# Changing a nanobody against a DUF2922 protein

The target was a DUF2922 domain-containing protein from the bacterial family Peptoniphilaceae.

Target sequence: MDKKYLNLTFVDEGQKQATLRVNTPKDGLDGNTAKAGAQAIVASGIFRAKGKFVAAQKAELVTVTSDTLFTVNE

Starting nanobody: QVQLQESGGGLVQAGESLRLSCAASGGTSSINIMGWFRQAPGKEREFVASIAVRRGSTYAMDFVKGRFTISRDNSKNTLYLQMNSLKPEDTAVYYCAAFAIRYDYGEPEVDLYWGQGTQVTVSS

The target site comprised a strand (L20 to N23), a helical face including G37, A40, I41, A43 and S44, and loop residues T24, P25, I46 and F47. The nanobody's CDR3 paired with the strand, while its framework F37 and F47 covered the helix. Numbering is sequential along each chain and follows no antibody scheme. All structures and effects on binding were computed rather than measured.

## Mutant 1: I33D, S57T

I33D with S57T was expected to weaken the complex. Binder I33 had rested against target S44, I46 and F47, whereas S57 had no steady partner. The mutant could not be placed reliably, perhaps because aspartate brought charge to a greasy patch.

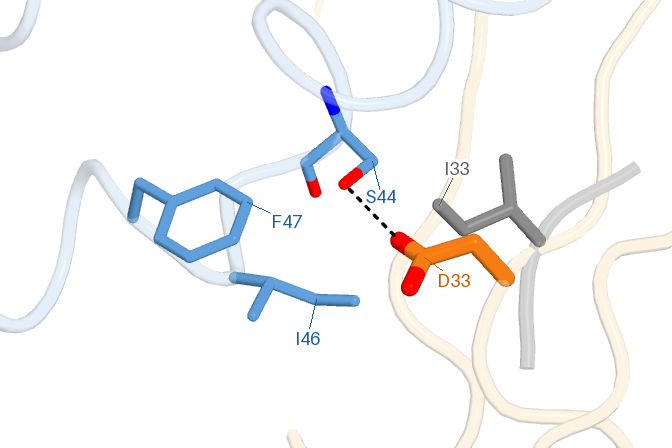
I33D near target S44, I46 and F47, with the old side chain gray, the new orange and the target blue. Throughout, dashed lines are the polar contacts of just the one model drawn; the text goes by what most predictions agree on, which may be fewer bonds.

## Mutant 2: R102K, E109Q

R102K with E109Q helped predicted binding and gave the new parent sequence. Glutamine lost the salt bridge to target R21 but still lay against it and hydrogen-bonded to target N23, which binder 102 only grazed in either form. These contacts did not explain the gain.

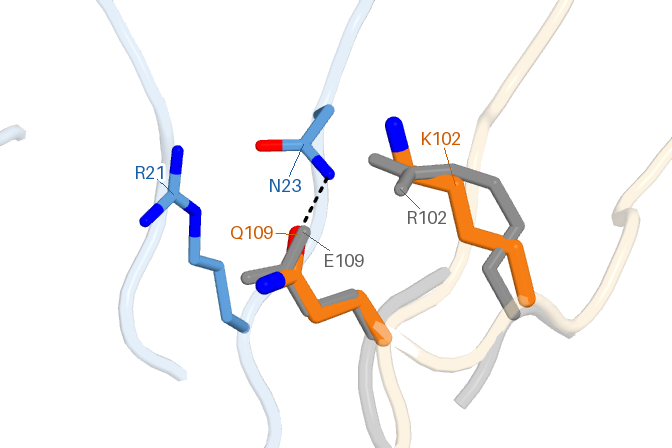
E109Q and R102K with target R21 and N23.

## Mutant 3: I101L

The modelled affinity of I101L came out behind the parent sequence. Isoleucine had touched target F47, but leucine found no lasting contact, and binder F47 lost target A36. Since these side chains are isomers, branching probably mattered.

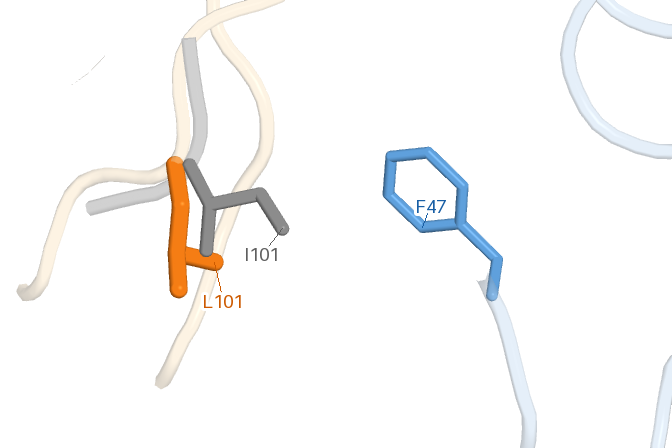
I101L with target F47.

## Mutant 4: A52V

A52V was predicted to be a stronger binder and was kept. In CDR2, alanine had scarcely reached target I46, while valine met both S44 and I46. Its extra methyl groups plausibly filled a gap, although contacts also shifted elsewhere.

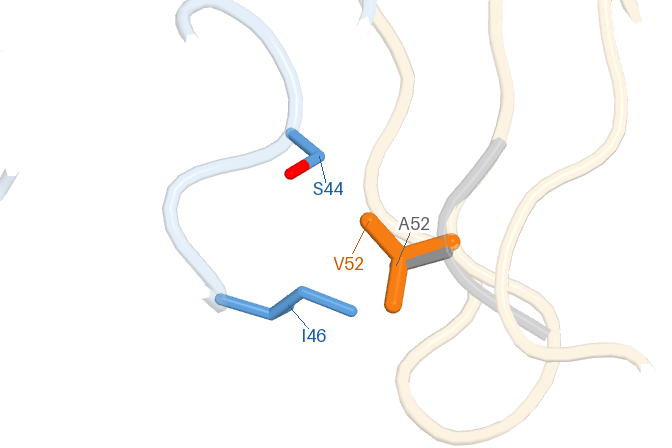
A52V with target S44 and I46.

## Mutant 5: Q109M, V110G, Y113F

Together, Q109M, V110G and Y113F were expected to weaken the complex greatly. Methionine lost the hydrogen bonds to target R21 and N23, and phenylalanine left target P25. Glycine preserved the backbone pairing but gave up target L20 and F47, and the pose shifted. Strand pairing alone appeared insufficient.

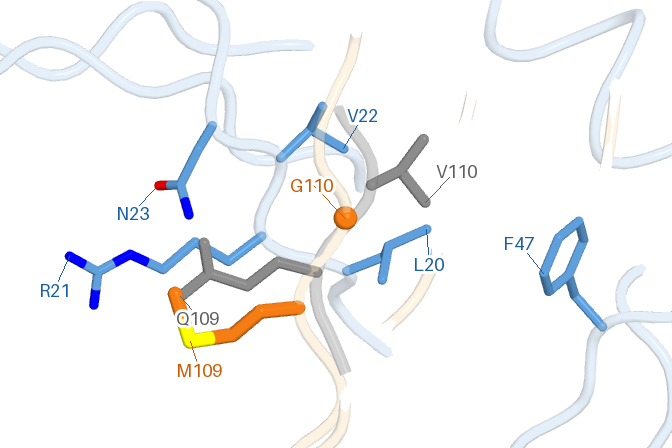
V110G and Q109M with target L20 to N23 and F47.

## Mutant 6: I101V, Q109E

I101V with Q109E was roughly neutral for computed binding and was not adopted. Valine, beta-branched like isoleucine, held on to target F47. Glutamate restored the salt bridge to target R21 without evident benefit, though the two changes could have offset each other.

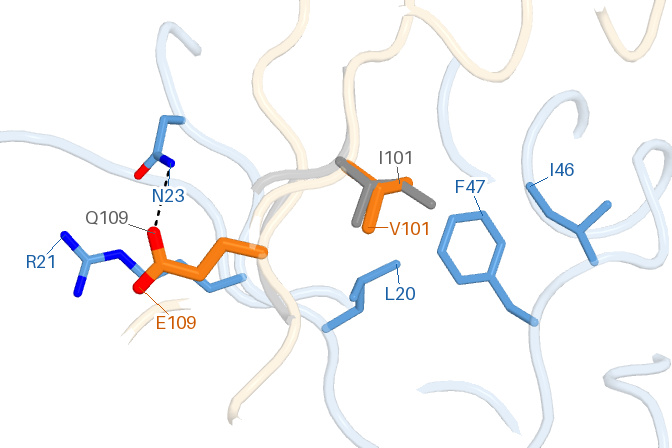
Q109E and I101V with target R21, N23 and F47.

## Mutant 7: P108I

The predicted affinity of P108I came out about even, so proline stayed. Proline had skimmed target L20, and isoleucine merely brushed target L20 and F47, suggesting a peripheral CDR3 position.

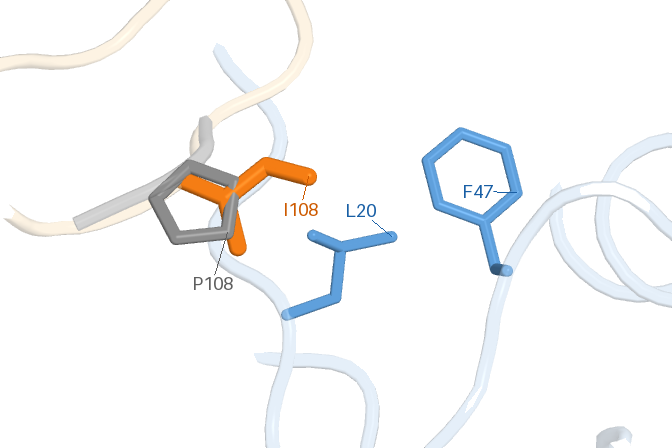
P108I with target L20 and F47.

## Mutant 8: F99Y, A100V, D104Y

The F99Y, A100V, D104Y mutant was modelled as a stronger binder and became the parent sequence. Y99 retained the ring's contacts with target G37, A40 and I41 and added a hydrogen bond to the G37 backbone, which glycine leaves accessible. Binder positions 100 and 104 had no steady contacts before or after. The hydroxyl was therefore a plausible cause, though never tested alone.

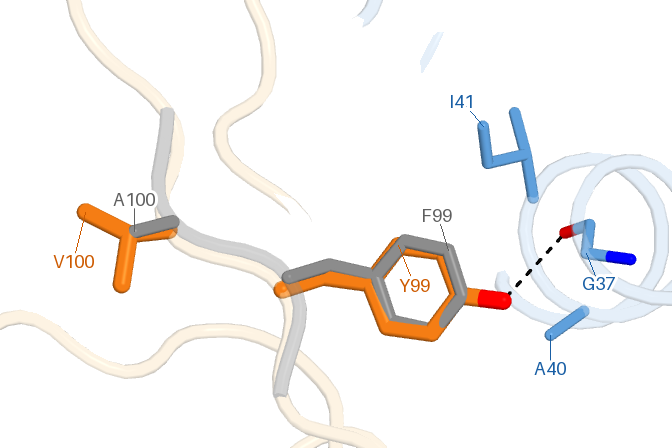
F99Y and A100V with target G37, A40 and I41.

## Mutant 9: Y99E, I101M, D111H

Y99E, I101M and D111H were expected to weaken the complex severely. No dependable binding geometry emerged. Glutamate replaced the ring on the target helix with a charge, a likely cost. The other changes also put at risk the contacts of binder 101 with target I46 and F47, and of binder 111 with target N23 and P25.

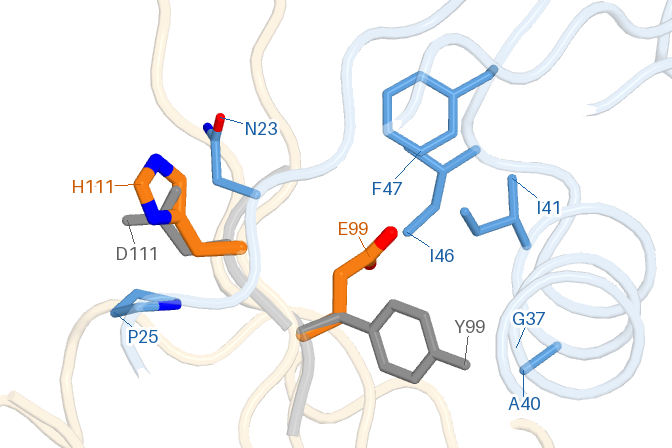
Y99E and D111H laid onto the parent pose, with target N23, P25, G37, A40 and I41.

## Mutant 10: V52Q, Y99N

V52Q with Y99N strongly hindered predicted binding and left the pose uncertain. Valine had touched target S44, and tyrosine had covered target G37, A40 and I41. Polar amides probably suited this largely nonpolar face poorly.

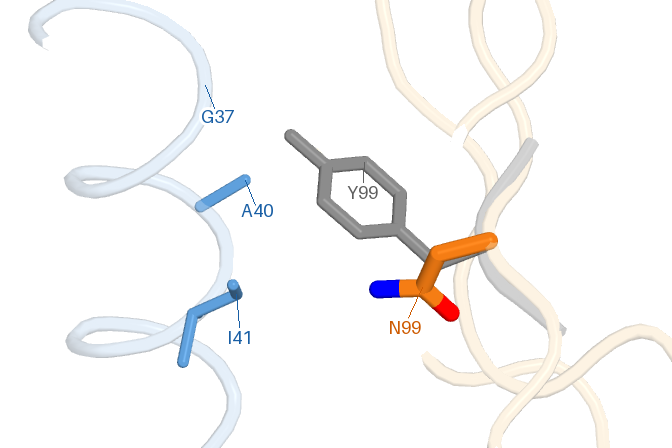
Y99N laid onto the parent pose, with target G37, A40 and I41.

## Mutant 11: S50I, D111Q

The computed affinity of S50I with D111Q fell behind the parent sequence. Isoleucine settled against target A40 and A43, which serine had hardly reached. However, glutamine touched target N23 without aspartate's hydrogen bond or its contact with target P25, and binder F37 and Y99 both lost target G37. Added bulk may have displaced its neighbours.

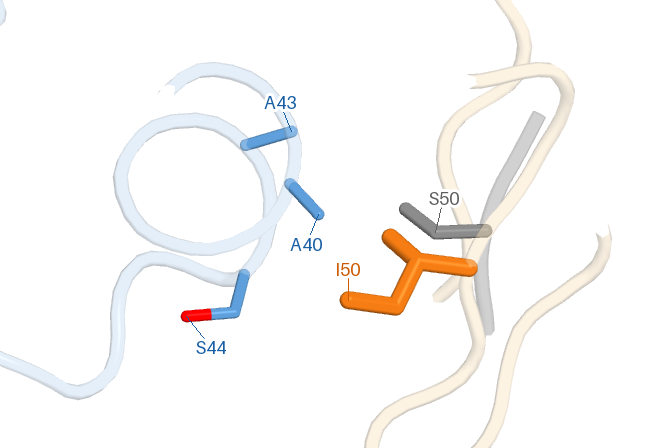
S50I with target A40, A43 and S44.

## Mutant 12: I33T, Y59S, Y113I

The I33T, Y59S, Y113I mutant was predicted to be a far weaker binder, with no trustworthy placement. Binder I33 had met target S44 and I46, while the tyrosines had met target A43 and P25, respectively. Shrinking them together presumably removed too much nonpolar surface.

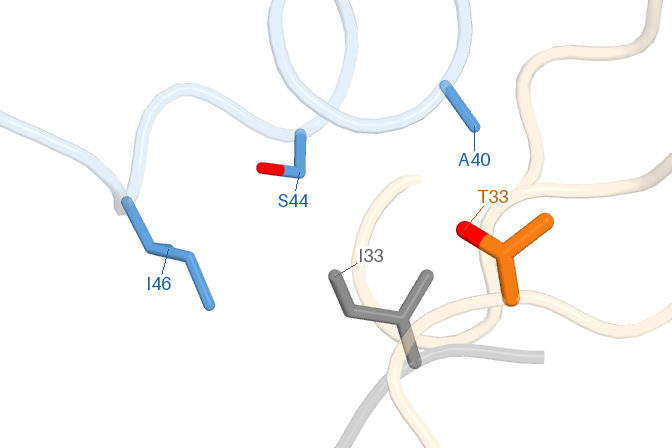
I33T with target A40, S44 and I46.

## Mutant 13: P108L, L112Y

P108L with L112Y was expected to weaken the complex sharply, and its arrangement was unresolved. Proline had leaned on target L20 and F47. Binder L112 had fitted against target V22 and T24 while pairing with the N23 backbone. Because position 108 had earlier tolerated isoleucine, crowding by tyrosine seemed the likelier cause.

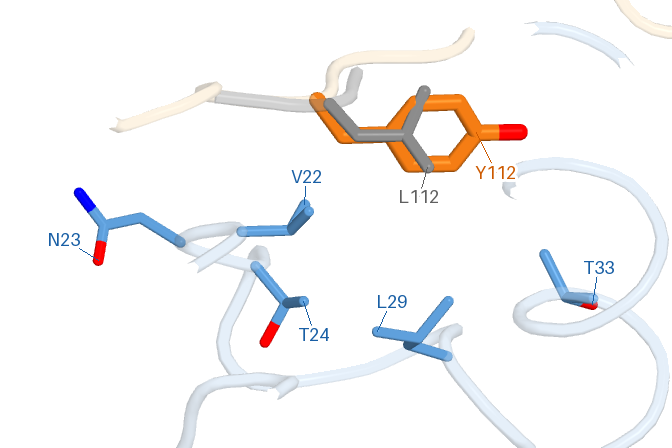
L112Y with target V22, N23, T24, L29 and T33.

## Mutant 14: V52S, Y99P

V52S with Y99P badly hindered modelled binding, and no convincing pose remained. Serine offered target S44 less surface than valine had. Proline lacked the aromatic ring and hydroxyl that had engaged target G37, and might also have distorted CDR3.

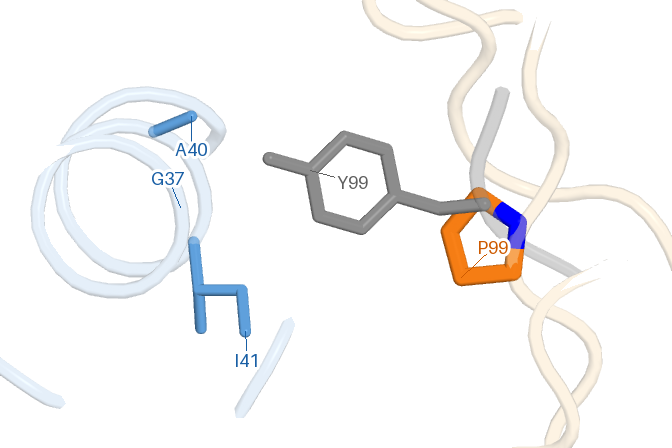
Y99P with target G37, A40 and I41.

## Mutant 15: Y59I, V110L

The predicted affinity of Y59I with V110L came out far behind, and new contacts could not be assigned. Tyrosine had covered target A43, while valine had reached target L20 and F47 from the paired strand. Losing either the ring or the strand-favouring beta branch could have been responsible.

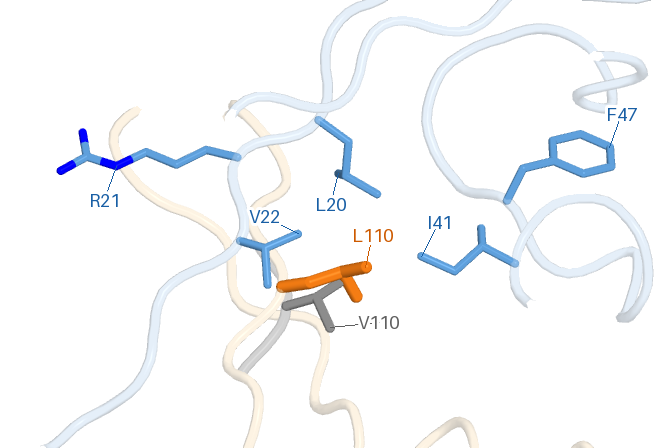
V110L with target L20, R21, V22, I41 and F47.

## Mutant 16: V52I, Q109D

The V52I, Q109D mutant was computed to be a much weaker binder, without a settled orientation. Isoleucine may have overfilled the space beside target S44. Alternatively, aspartate may have been too short to engage target R21 and N23 as both glutamine and glutamate had.

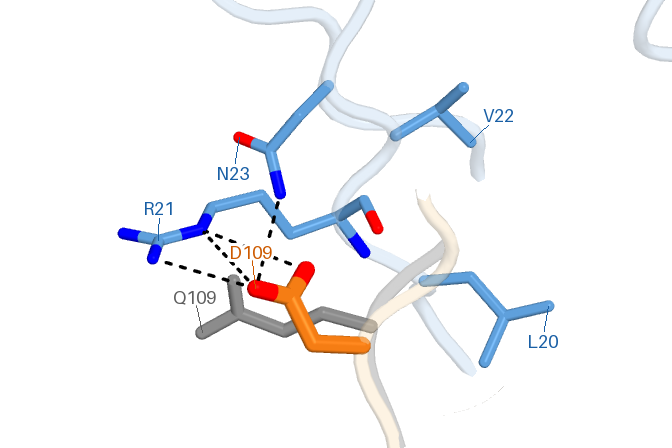
Q109D with target L20 to N23.

## Mutant 17: V110I, Y113G

V110I with Y113G was expected to strengthen the complex, and both changes entered the parent sequence. Isoleucine kept the backbone bonds to target R21 and N23 and the contact with target F47, while exchanging target L20 for I41. Glycine gave up target P25, and binder L112 gained a backbone hydrogen bond to target T24. A larger beta-branched residue, a more flexible backbone, or both may have helped.

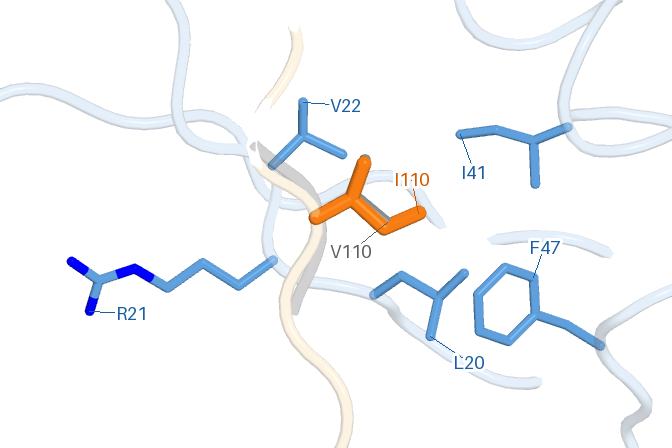
V110I with target L20, R21, V22, I41 and F47.

## Mutant 18: Y59M, I110Q

Y59M with I110Q greatly hindered predicted binding, leaving no credible pose. Glutamine put a polar group where isoleucine had met target I41 and F47, probably at a cost, while methionine replaced the ring over target A43.

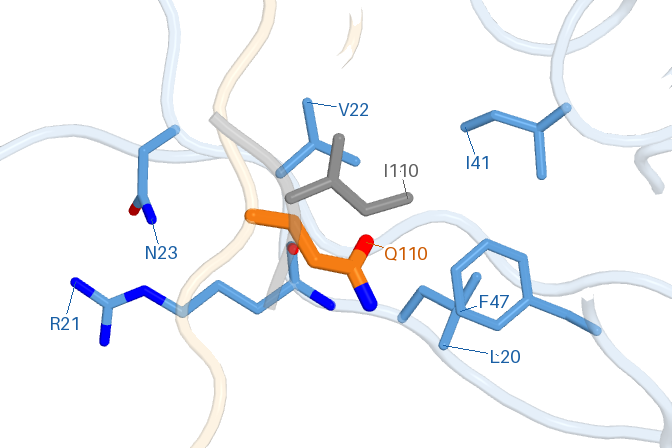
I110Q laid onto the parent pose, with target R21, N23, I41 and F47.

## The final design

Mutant 17 was the best design, with predicted binding far better than the start. It carried A52V, F99Y, A100V, R102K, D104Y, E109Q, V110I and Y113G.

Final sequence: QVQLQESGGGLVQAGESLRLSCAASGGTSSINIMGWFRQAPGKEREFVASIVVRRGSTYAMDFVKGRFTISRDNSKNTLYLQMNSLKPEDTAVYYCAAYVIKYYYGEPQIDLGWGQGTQVTVSS

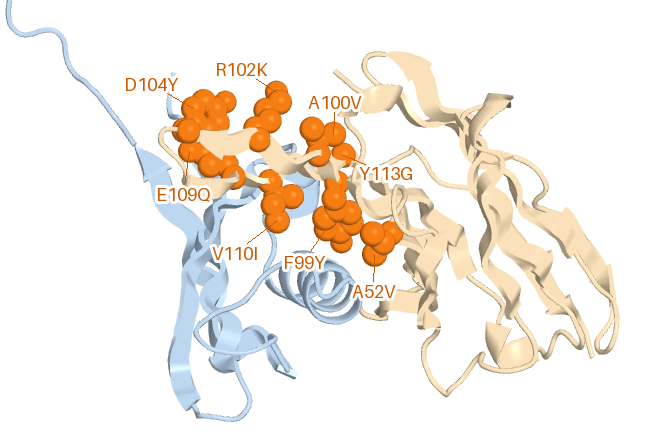
The final complex, with the target pale blue, the binder pale orange and side chains that differ from the start as orange spheres.

## What this target wants from a binder

The predictions favoured a CDR3 whose backbone at 110 and 112 paired with target R21 and N23. The preferred side chains were isoleucine or valine at 110 and 101, both facing target F47, and leucine at 112. Glutamine or glutamate at 109 and aspartate at 111 supplied hydrogen bonds, while the salt bridge and the ring at 113 appeared dispensable.

Against the target helix and adjoining loop, the predictions favoured aromatic binder residues at 37, 47, 59 and 99, with tyrosine at 99 reaching the target backbone, alongside isoleucine at 33 and valine at 52.

They disfavoured leucine at binder 101, as well as combinations that put charged or small polar residues at 33, 52 or 99, removed the ring at 59 or the beta branch at 110, or added bulk at 50 or 112. Those combined changes left individual blame uncertain.